Researcher: The target is the damage-inducible protein DinB from Sphingobacteriales bacterium UPWRP_1, or possibly one domain of it.

Its sequence is: MPYVMKMHFTSLYQYNHWANRQIFEAMQQTGNNLPPDITLLASHIIEAQEIWLQRIVPVSNPVSGVWDPLPLDVLMQREAENSALWLQFIADQNPDTDWYRPITYTNTQGKAFRNQLAHVMTHVVNHATYHRGQINMRLRQLGFTPTTTDFIAYARLL

The starting design, a 65-residue minibinder, is: RTIEEYRKLLEALRWMVENDGSISPEDRKELEKALRRLQRGIDKEDIKGIKKALKKIRDIQSGFI

Modelled complex:
């Protein structure tokens, strides 16, 4: 029982990485006609994952987060690096980790917020899942082939 | 980045602001104001004004991630 939360978040973040890769593969099928709104949504997913980790493990050159469309190869590189950092953070936790400890942070306007670590980590994956749904819907609307990103589809591959 | 590339970015940002239900009404109002400034910068081919408007949009969005 001491590692139940660690095992849960490890599995959840491995899923999140797989689901992001599924989306990138679907986006590659569009070739040179990659729609800007799909790219912007994918960029937002990755930038949010980067910003949330920085709030937990501060870095010297923080990402400020933008809704600026990035080239797909840049997105794939940054997603892989960020996913590895999240999984390393989880791996570094021990049995006495307080998964409900508060994370304090400020927004760009200087307003302070306080949220539990477990809620932040759950939010990162839920937020990504929400926007992956938007990307799949847009792919269908534009006549491209969407991809599955369901957690249960991932779990069936294990 | 060219004026036409900025025009495509503006279209994408407008679509996202219109279709993202997670944006608060106050933030939506501020984003829409910044998007109008971006449009004016693009129409006047004012690169400095374009970059200023994009920075404002980025700042609003970053504060609510």
């Amino acid at each position: 029982m001491p590692y139940v939360m660690k095992m849960h978040f490890t599995s959840l973040y491995q899923y999140n990485h797989w689901a992001n890769r599924q989306i990138f593969e679907a986006m590659q099928q569009t070739g040179n006609n990659l729609p800007p709104d799909i790219t912007l949504l994918a960029s937002h997913i990755i930038e949010a994952q980067e910003i949330w980790l920085q709030r937990i493990v501060p870095v010297s050159n923080p990402v400020s987060g933008v809704w600026d469309p990035l080239p797909l190869d840049v997105l794939m590189q940054r997603e892989a690096e960020n996913s590895a950092l999240w999984l390393q953070f989880i791996a570094d936790q021990n049995p006495d980790t307080d998964w409900y400890r508060p994370i304090t942070y400020t927004n760009t306007q200087g307003k302070a917020f306080r949220n539990q670590l477990a809620h932040v980590m759950t939010h990162v994956v839920n937020h990504a899942t929400y926007h992956r749904g938007q990307i799949n819907m847009r792919l269908r609307q534009l006549g491209f082939t969407p991809t599955t990103t369901d957690f249960i589809a991932y779990a069936r591959l294990l | 980045r060219t004026i036409e590339e900025y025009r495509k970015l503006l279209e994408a940002l407008r679509w996202m602001v219109e279709n993202d239900g997670s944006i608060s009404p106050e933030d939506r109002k501020e984003l829409e104001k910044a998007l109008r400034r971006l449009q004016r910068g693009i129409d006047k081919e004012d690169i400095k004004g374009i970059k200023k408007a994009l920075k404002k949009i980025r700042d609003i969005q970053s504060g609510f991630i």

What is the site like?

Modeller: It is largely helical, with target residues such as D37, L40, H44, I51, H123 and Y130, flanked by loops at V66 to P69 and at T108 and Q109. Every structure and outcome here is computed, and none comes from measurement.

Researcher: Each variant is compared with the baseline, the best design so far. What does D59E do, in the binder's third helix?

Modeller: The starting design has no reliable pose, so D59 has no known partners. Computed binding stays about level and the baseline stands. The longer acid leaves the pose just as uncertain.

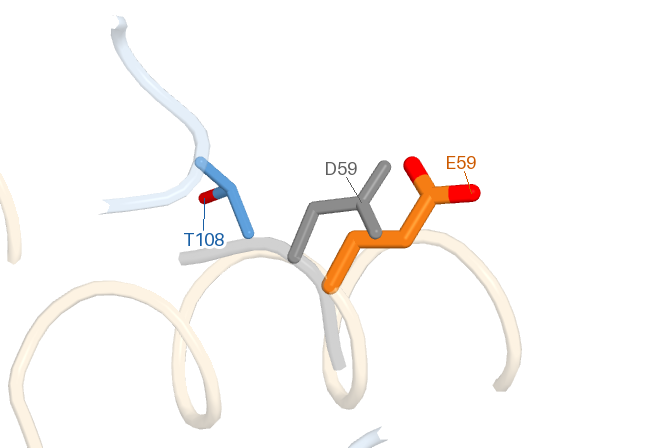
D59E near target T108, with the old side chain gray, the new one orange and target residues blue. Dashes in these pictures mark polar contacts in a single prediction; the text follows the consensus of the predictions, so the two can differ.

Researcher: What about K8E with A12L, in the first helix?

Modeller: Neither original residue has contacts we can trust. The variant is predicted to bind worse and is dropped. It reverses a charge and adds bulk, but still lacks a dependable pose, so the effects can't be separated.

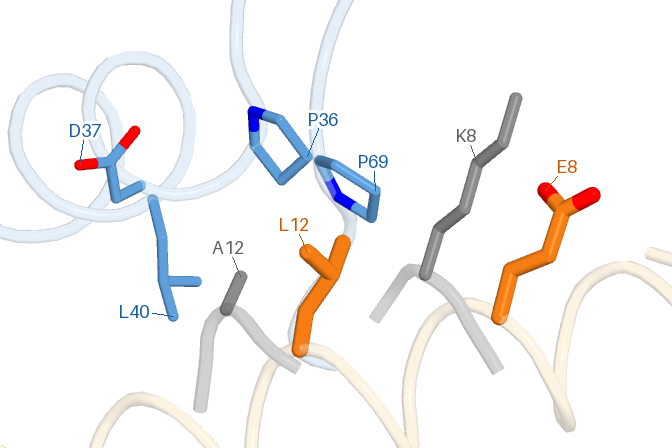
A12L and K8E with target P36, D37, L40 and P69.

Researcher: And S62A, in the third helix?

Modeller: The serine's partners are unknown. Predicted binding is essentially unchanged, so S62 stays. Removing the hydroxyl doesn't settle the binder's position.

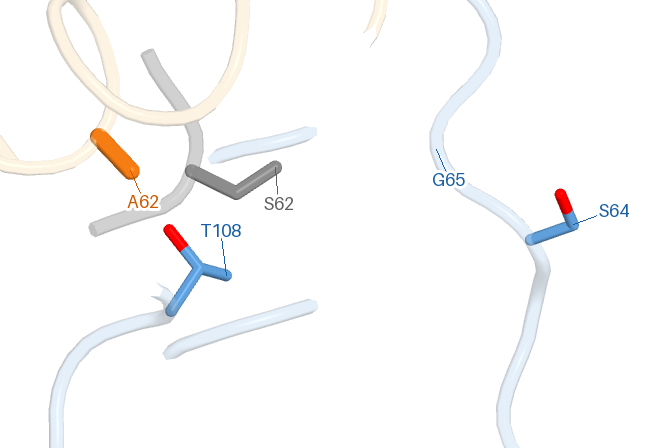
S62A with target S64, G65 and T108.

Researcher: How do E5G in the first helix and R58K in the third fare together?

Modeller: Neither E5 nor R58 can be placed against the target. Computed binding holds about steady, and neither mutation is kept. Lysine preserves the charge and glycine tends to loosen a helix, but there is no firm pose in which to judge them.

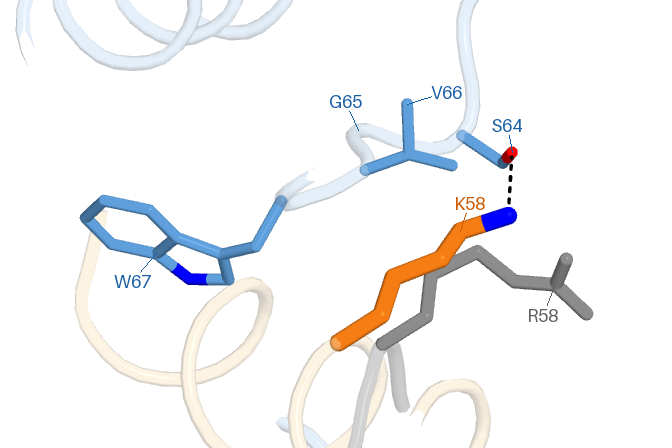
R58K with target S64, G65, V66 and W67.

Researcher: What happens with L13A, in the first helix?

Modeller: What L13 touches is uncertain. The mutation makes little difference to predicted binding and is set aside. The pose remains unresolved, so this says little about the position's value.

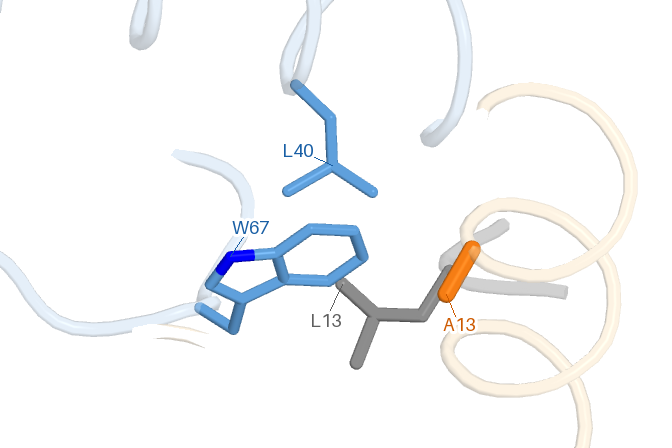
L13A with target L40 and W67.

Researcher: And L9P with N19L, in the same helix?

Modeller: Neither L9 nor N19 has established contacts. The pair is predicted to impair binding and is discarded, again with no clear pose. Proline disrupts a helix's backbone hydrogen bonds, a plausible cause, though N19L may contribute.

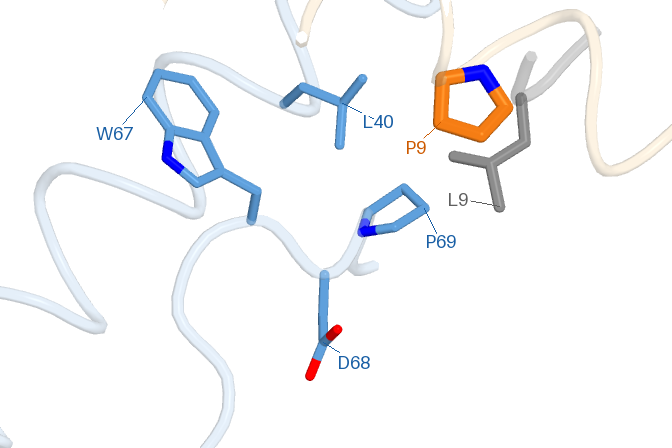
L9P with target L40, W67, D68 and P69.

Researcher: What about A12M with G63A, which lies in the binder's tail?

Modeller: The surroundings of both small residues are uncertain. Computed binding goes down, so both are retained. The variant has no trustworthy pose either, and crowding at position 12 or a stiffer tail could be responsible.

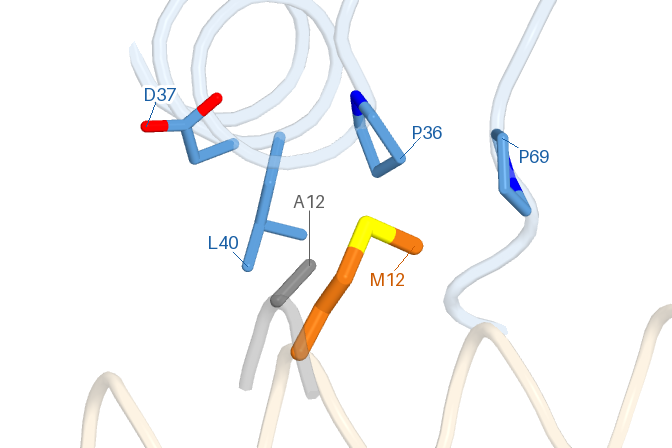
A12M with target P36, D37, L40 and P69.

Researcher: How does A12F with L13V do?

Modeller: These neighbours have no defined partners in the baseline. The variant is predicted to bind worse, remains without a firm pose and is rejected. Each larger residue at 12 has accompanied a predicted loss, suggesting limited room, but always alongside another mutation.

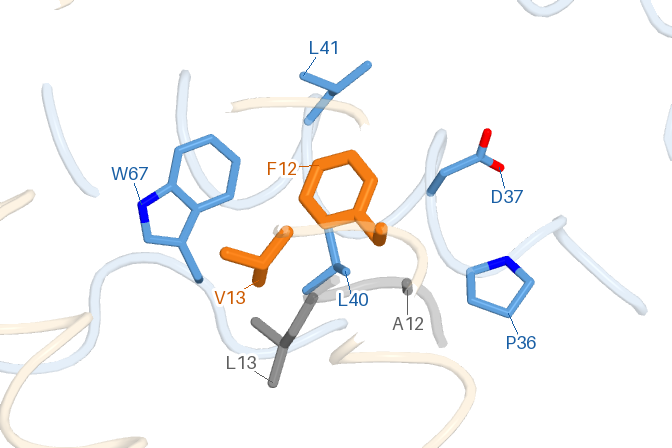
A12F and L13V with target P36, D37, L40, L41 and W67.

Researcher: And I65L, at the binder's C-terminus?

Modeller: I65 can't be located reliably on the target. Predicted binding is much the same, and isoleucine stays. Exchanging these similar hydrophobic side chains leaves the pose in doubt.

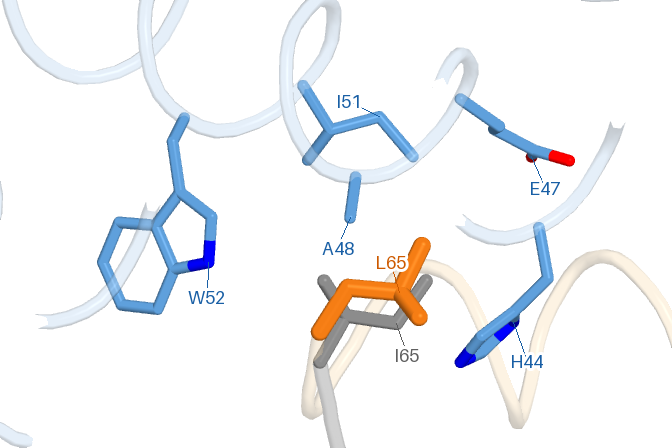
I65L with target H44, E47, A48, I51 and W52.

Researcher: What does N19S with R58L do?

Modeller: Neither starting residue has dependable contacts. Computed binding goes down and the starting design remains the baseline. The variant loses a positive charge, but with two mutations and no credible pose, the cause is open.

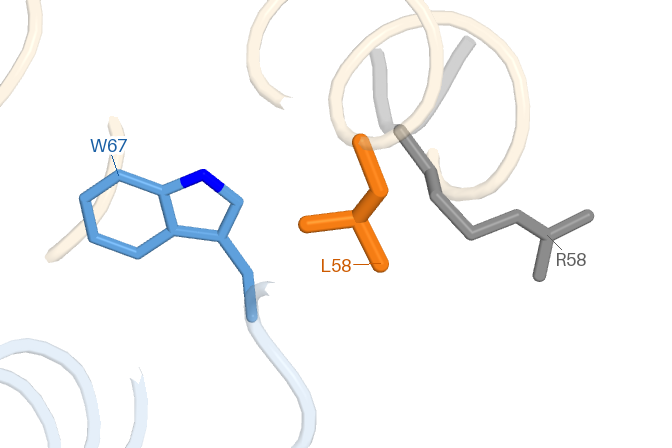
R58L with target W67, the old binder laid onto the new pose.

Researcher: What about W15T with M16V, in the first helix?

Modeller: Both W15 and M16 lack identifiable partners. This variant is predicted to bind better and becomes the baseline. A credible pose now appears, with T15 resting against target D37 and V16 against D37, L40, L41 and W67. Shorter side chains may let the helix lie closer, with valine suiting the mostly hydrophobic patch. Neither mutation can take the credit alone.

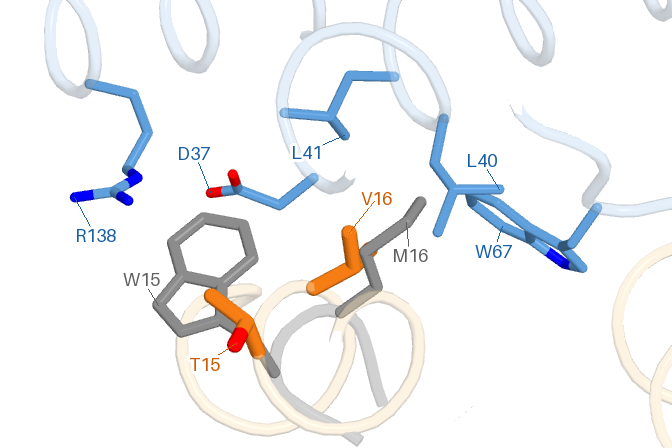
M16V and W15T with target D37, L40, L41, W67 and R138.

Researcher: On that baseline, what does L13M do?

Modeller: L13 lies against target L40 and W67. Computed binding goes up, and the mutation is carried forward. M13 touches the same residues, while binder R58 gains a hydrogen bond to the backbone of target V66. Flexible methionine may let the helices settle more comfortably. That inference applies only to this pose, since the alanine and valine variants came before there was one.

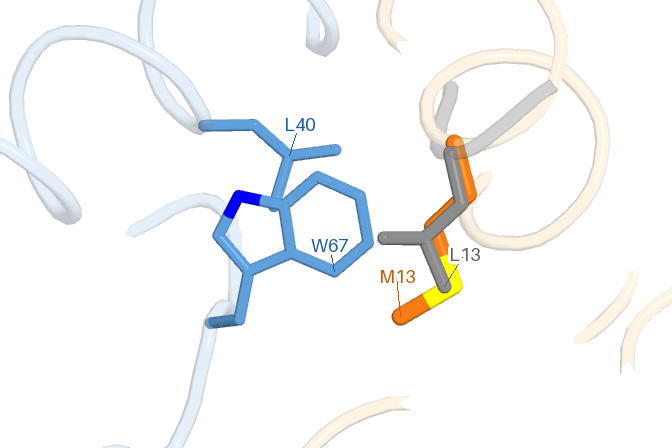
L13M with target L40 and W67.

Researcher: And Q61L, in the third helix?

Modeller: Q61 sits against target W67. The variant is predicted to bind far better and becomes the baseline. L61 keeps that contact and adds a hydrogen bond from its backbone to W67. Leucine probably suits the tryptophan's broad nonpolar ring better than a polar amide does.

Other contacts shift too. Binder T15 now meets target R138, and binder R58 leans on W67. In the binder's tail, the I65 backbone loses hydrogen bonds to target W52 and H123, while the F64 backbone gains one to H123. The benefit may therefore come partly from a wider resettling.

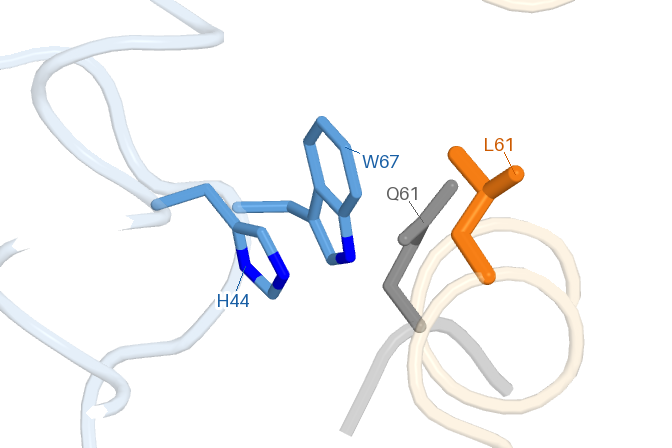
Q61L with target H44 and W67.

Researcher: What does R58L do by itself on this baseline?

Modeller: R58 lies along target V66 and W67, hydrogen-bonds to their backbones and forms a salt bridge with D68. The mutation is predicted to impair binding, so arginine stays. L58 keeps only the W67 contact. Binder A12 also loses touch with target D37, and binder D59 loses its hydrogen bond to T108. Binder I65 gains contact with V66 and a backbone-to-backbone hydrogen bond with T108, apparently too little to compensate.

The likely cause is that leucine's side chain can neither donate hydrogen bonds nor pair with an acid. The earlier variant containing R58L points the same way, and the one with R58K at least kept the charge, though neither had a reliable pose.

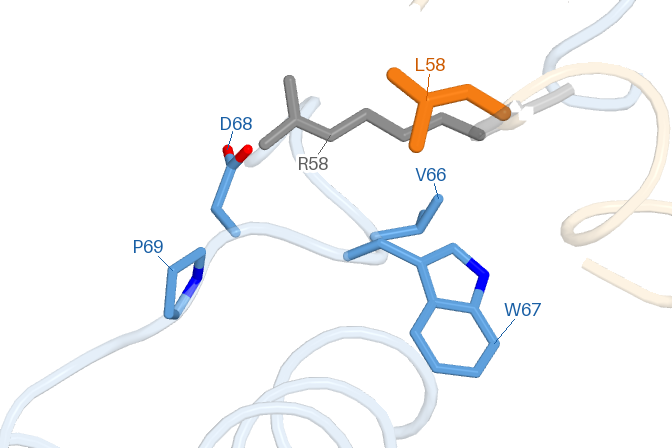
R58L with target V66, W67, D68 and P69.

Researcher: What about I65T?

Modeller: I65 nestles against target H44, A48, I51 and H127, and its backbone hydrogen-bonds to R55. Computed binding is about the same, and the baseline stands. T65 keeps all of this except the H127 contact, while binder T15 loses contact with target R138. Threonine's similar branched shape may fill enough of the space despite its hydroxyl.

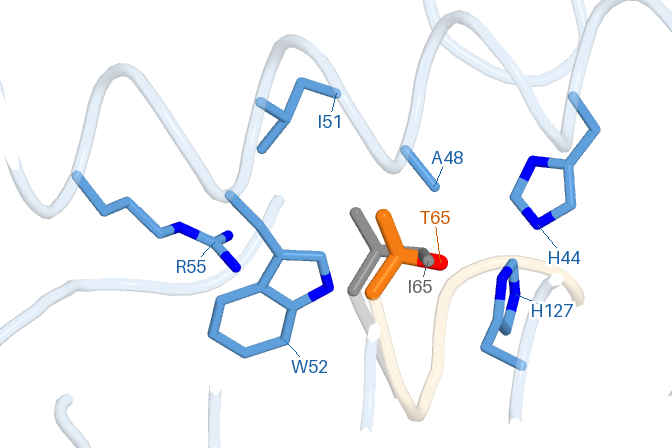
I65T with target H44, A48, I51, W52, R55 and H127.

Researcher: And I65V?

Modeller: It replaces the same isoleucine, against target H44, A48, I51 and H127. Predicted binding hardly moves, so I65 remains. V65 loses both histidine contacts but keeps A48, I51 and the backbone bond to R55. These shared contacts may matter more than the side chain's full reach.

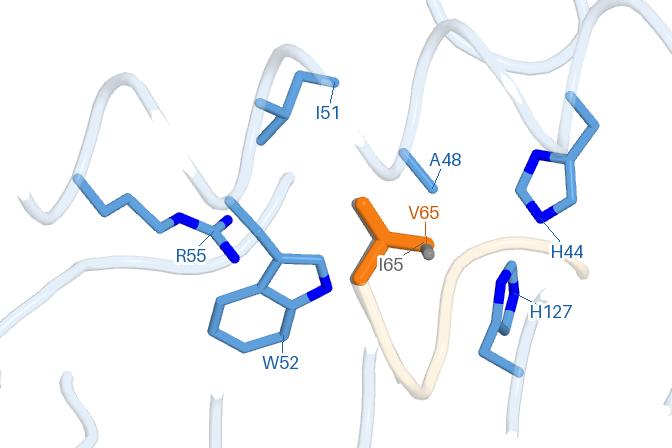
I65V with target H44, A48, I51, W52, R55 and H127.

Researcher: Which design is best overall?

Modeller: The one carrying L13M, W15T, M16V and Q61L. It is predicted to bind far better than the start, and its modelled interface is well defined.

Its sequence is: RTIEEYRKLLEAMRTVVENDGSISPEDRKELEKALRRLQRGIDKEDIKGIKKALKKIRDILSGFI

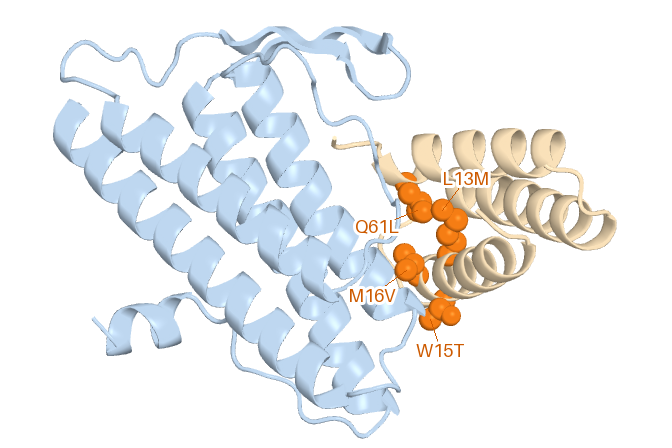
The final complex, with the target pale blue, the binder pale orange and side chains that differ from the start as orange spheres.

Researcher: So what does this target want from a binder?

Modeller: The predictions favor nonpolar cover for target W67 and the nearby L40 and L41. Leucine at binder position 61 gives the largest predicted gain. Compact threonine and valine at 15 and 16 are supported as a pair, and methionine is preferred to leucine at 13, although it is not a clear contact in the final model. Binder L9 and A12 also rest on target L40.

Around that patch, the predictions favor polar partners, most clearly arginine at binder 58 for the target's V66 and W67 backbone and D68. The model also pairs binder R1 with target D68, D20 with Y130 and Q134, S22 with Y130, D59 with T108 and Q109, and S62 with W67, though their individual worth in this pose is untested. The binder's tail holds target H123 and R55 through its backbone, and position 65 accepts isoleucine, valine or threonine.

The predictions argue against leucine at binder 58 and a return to glutamine at 61. More tentatively, since these came in paired mutations, they disfavor bulk at 12, proline at 9, and the large tryptophan and methionine together at 15 and 16.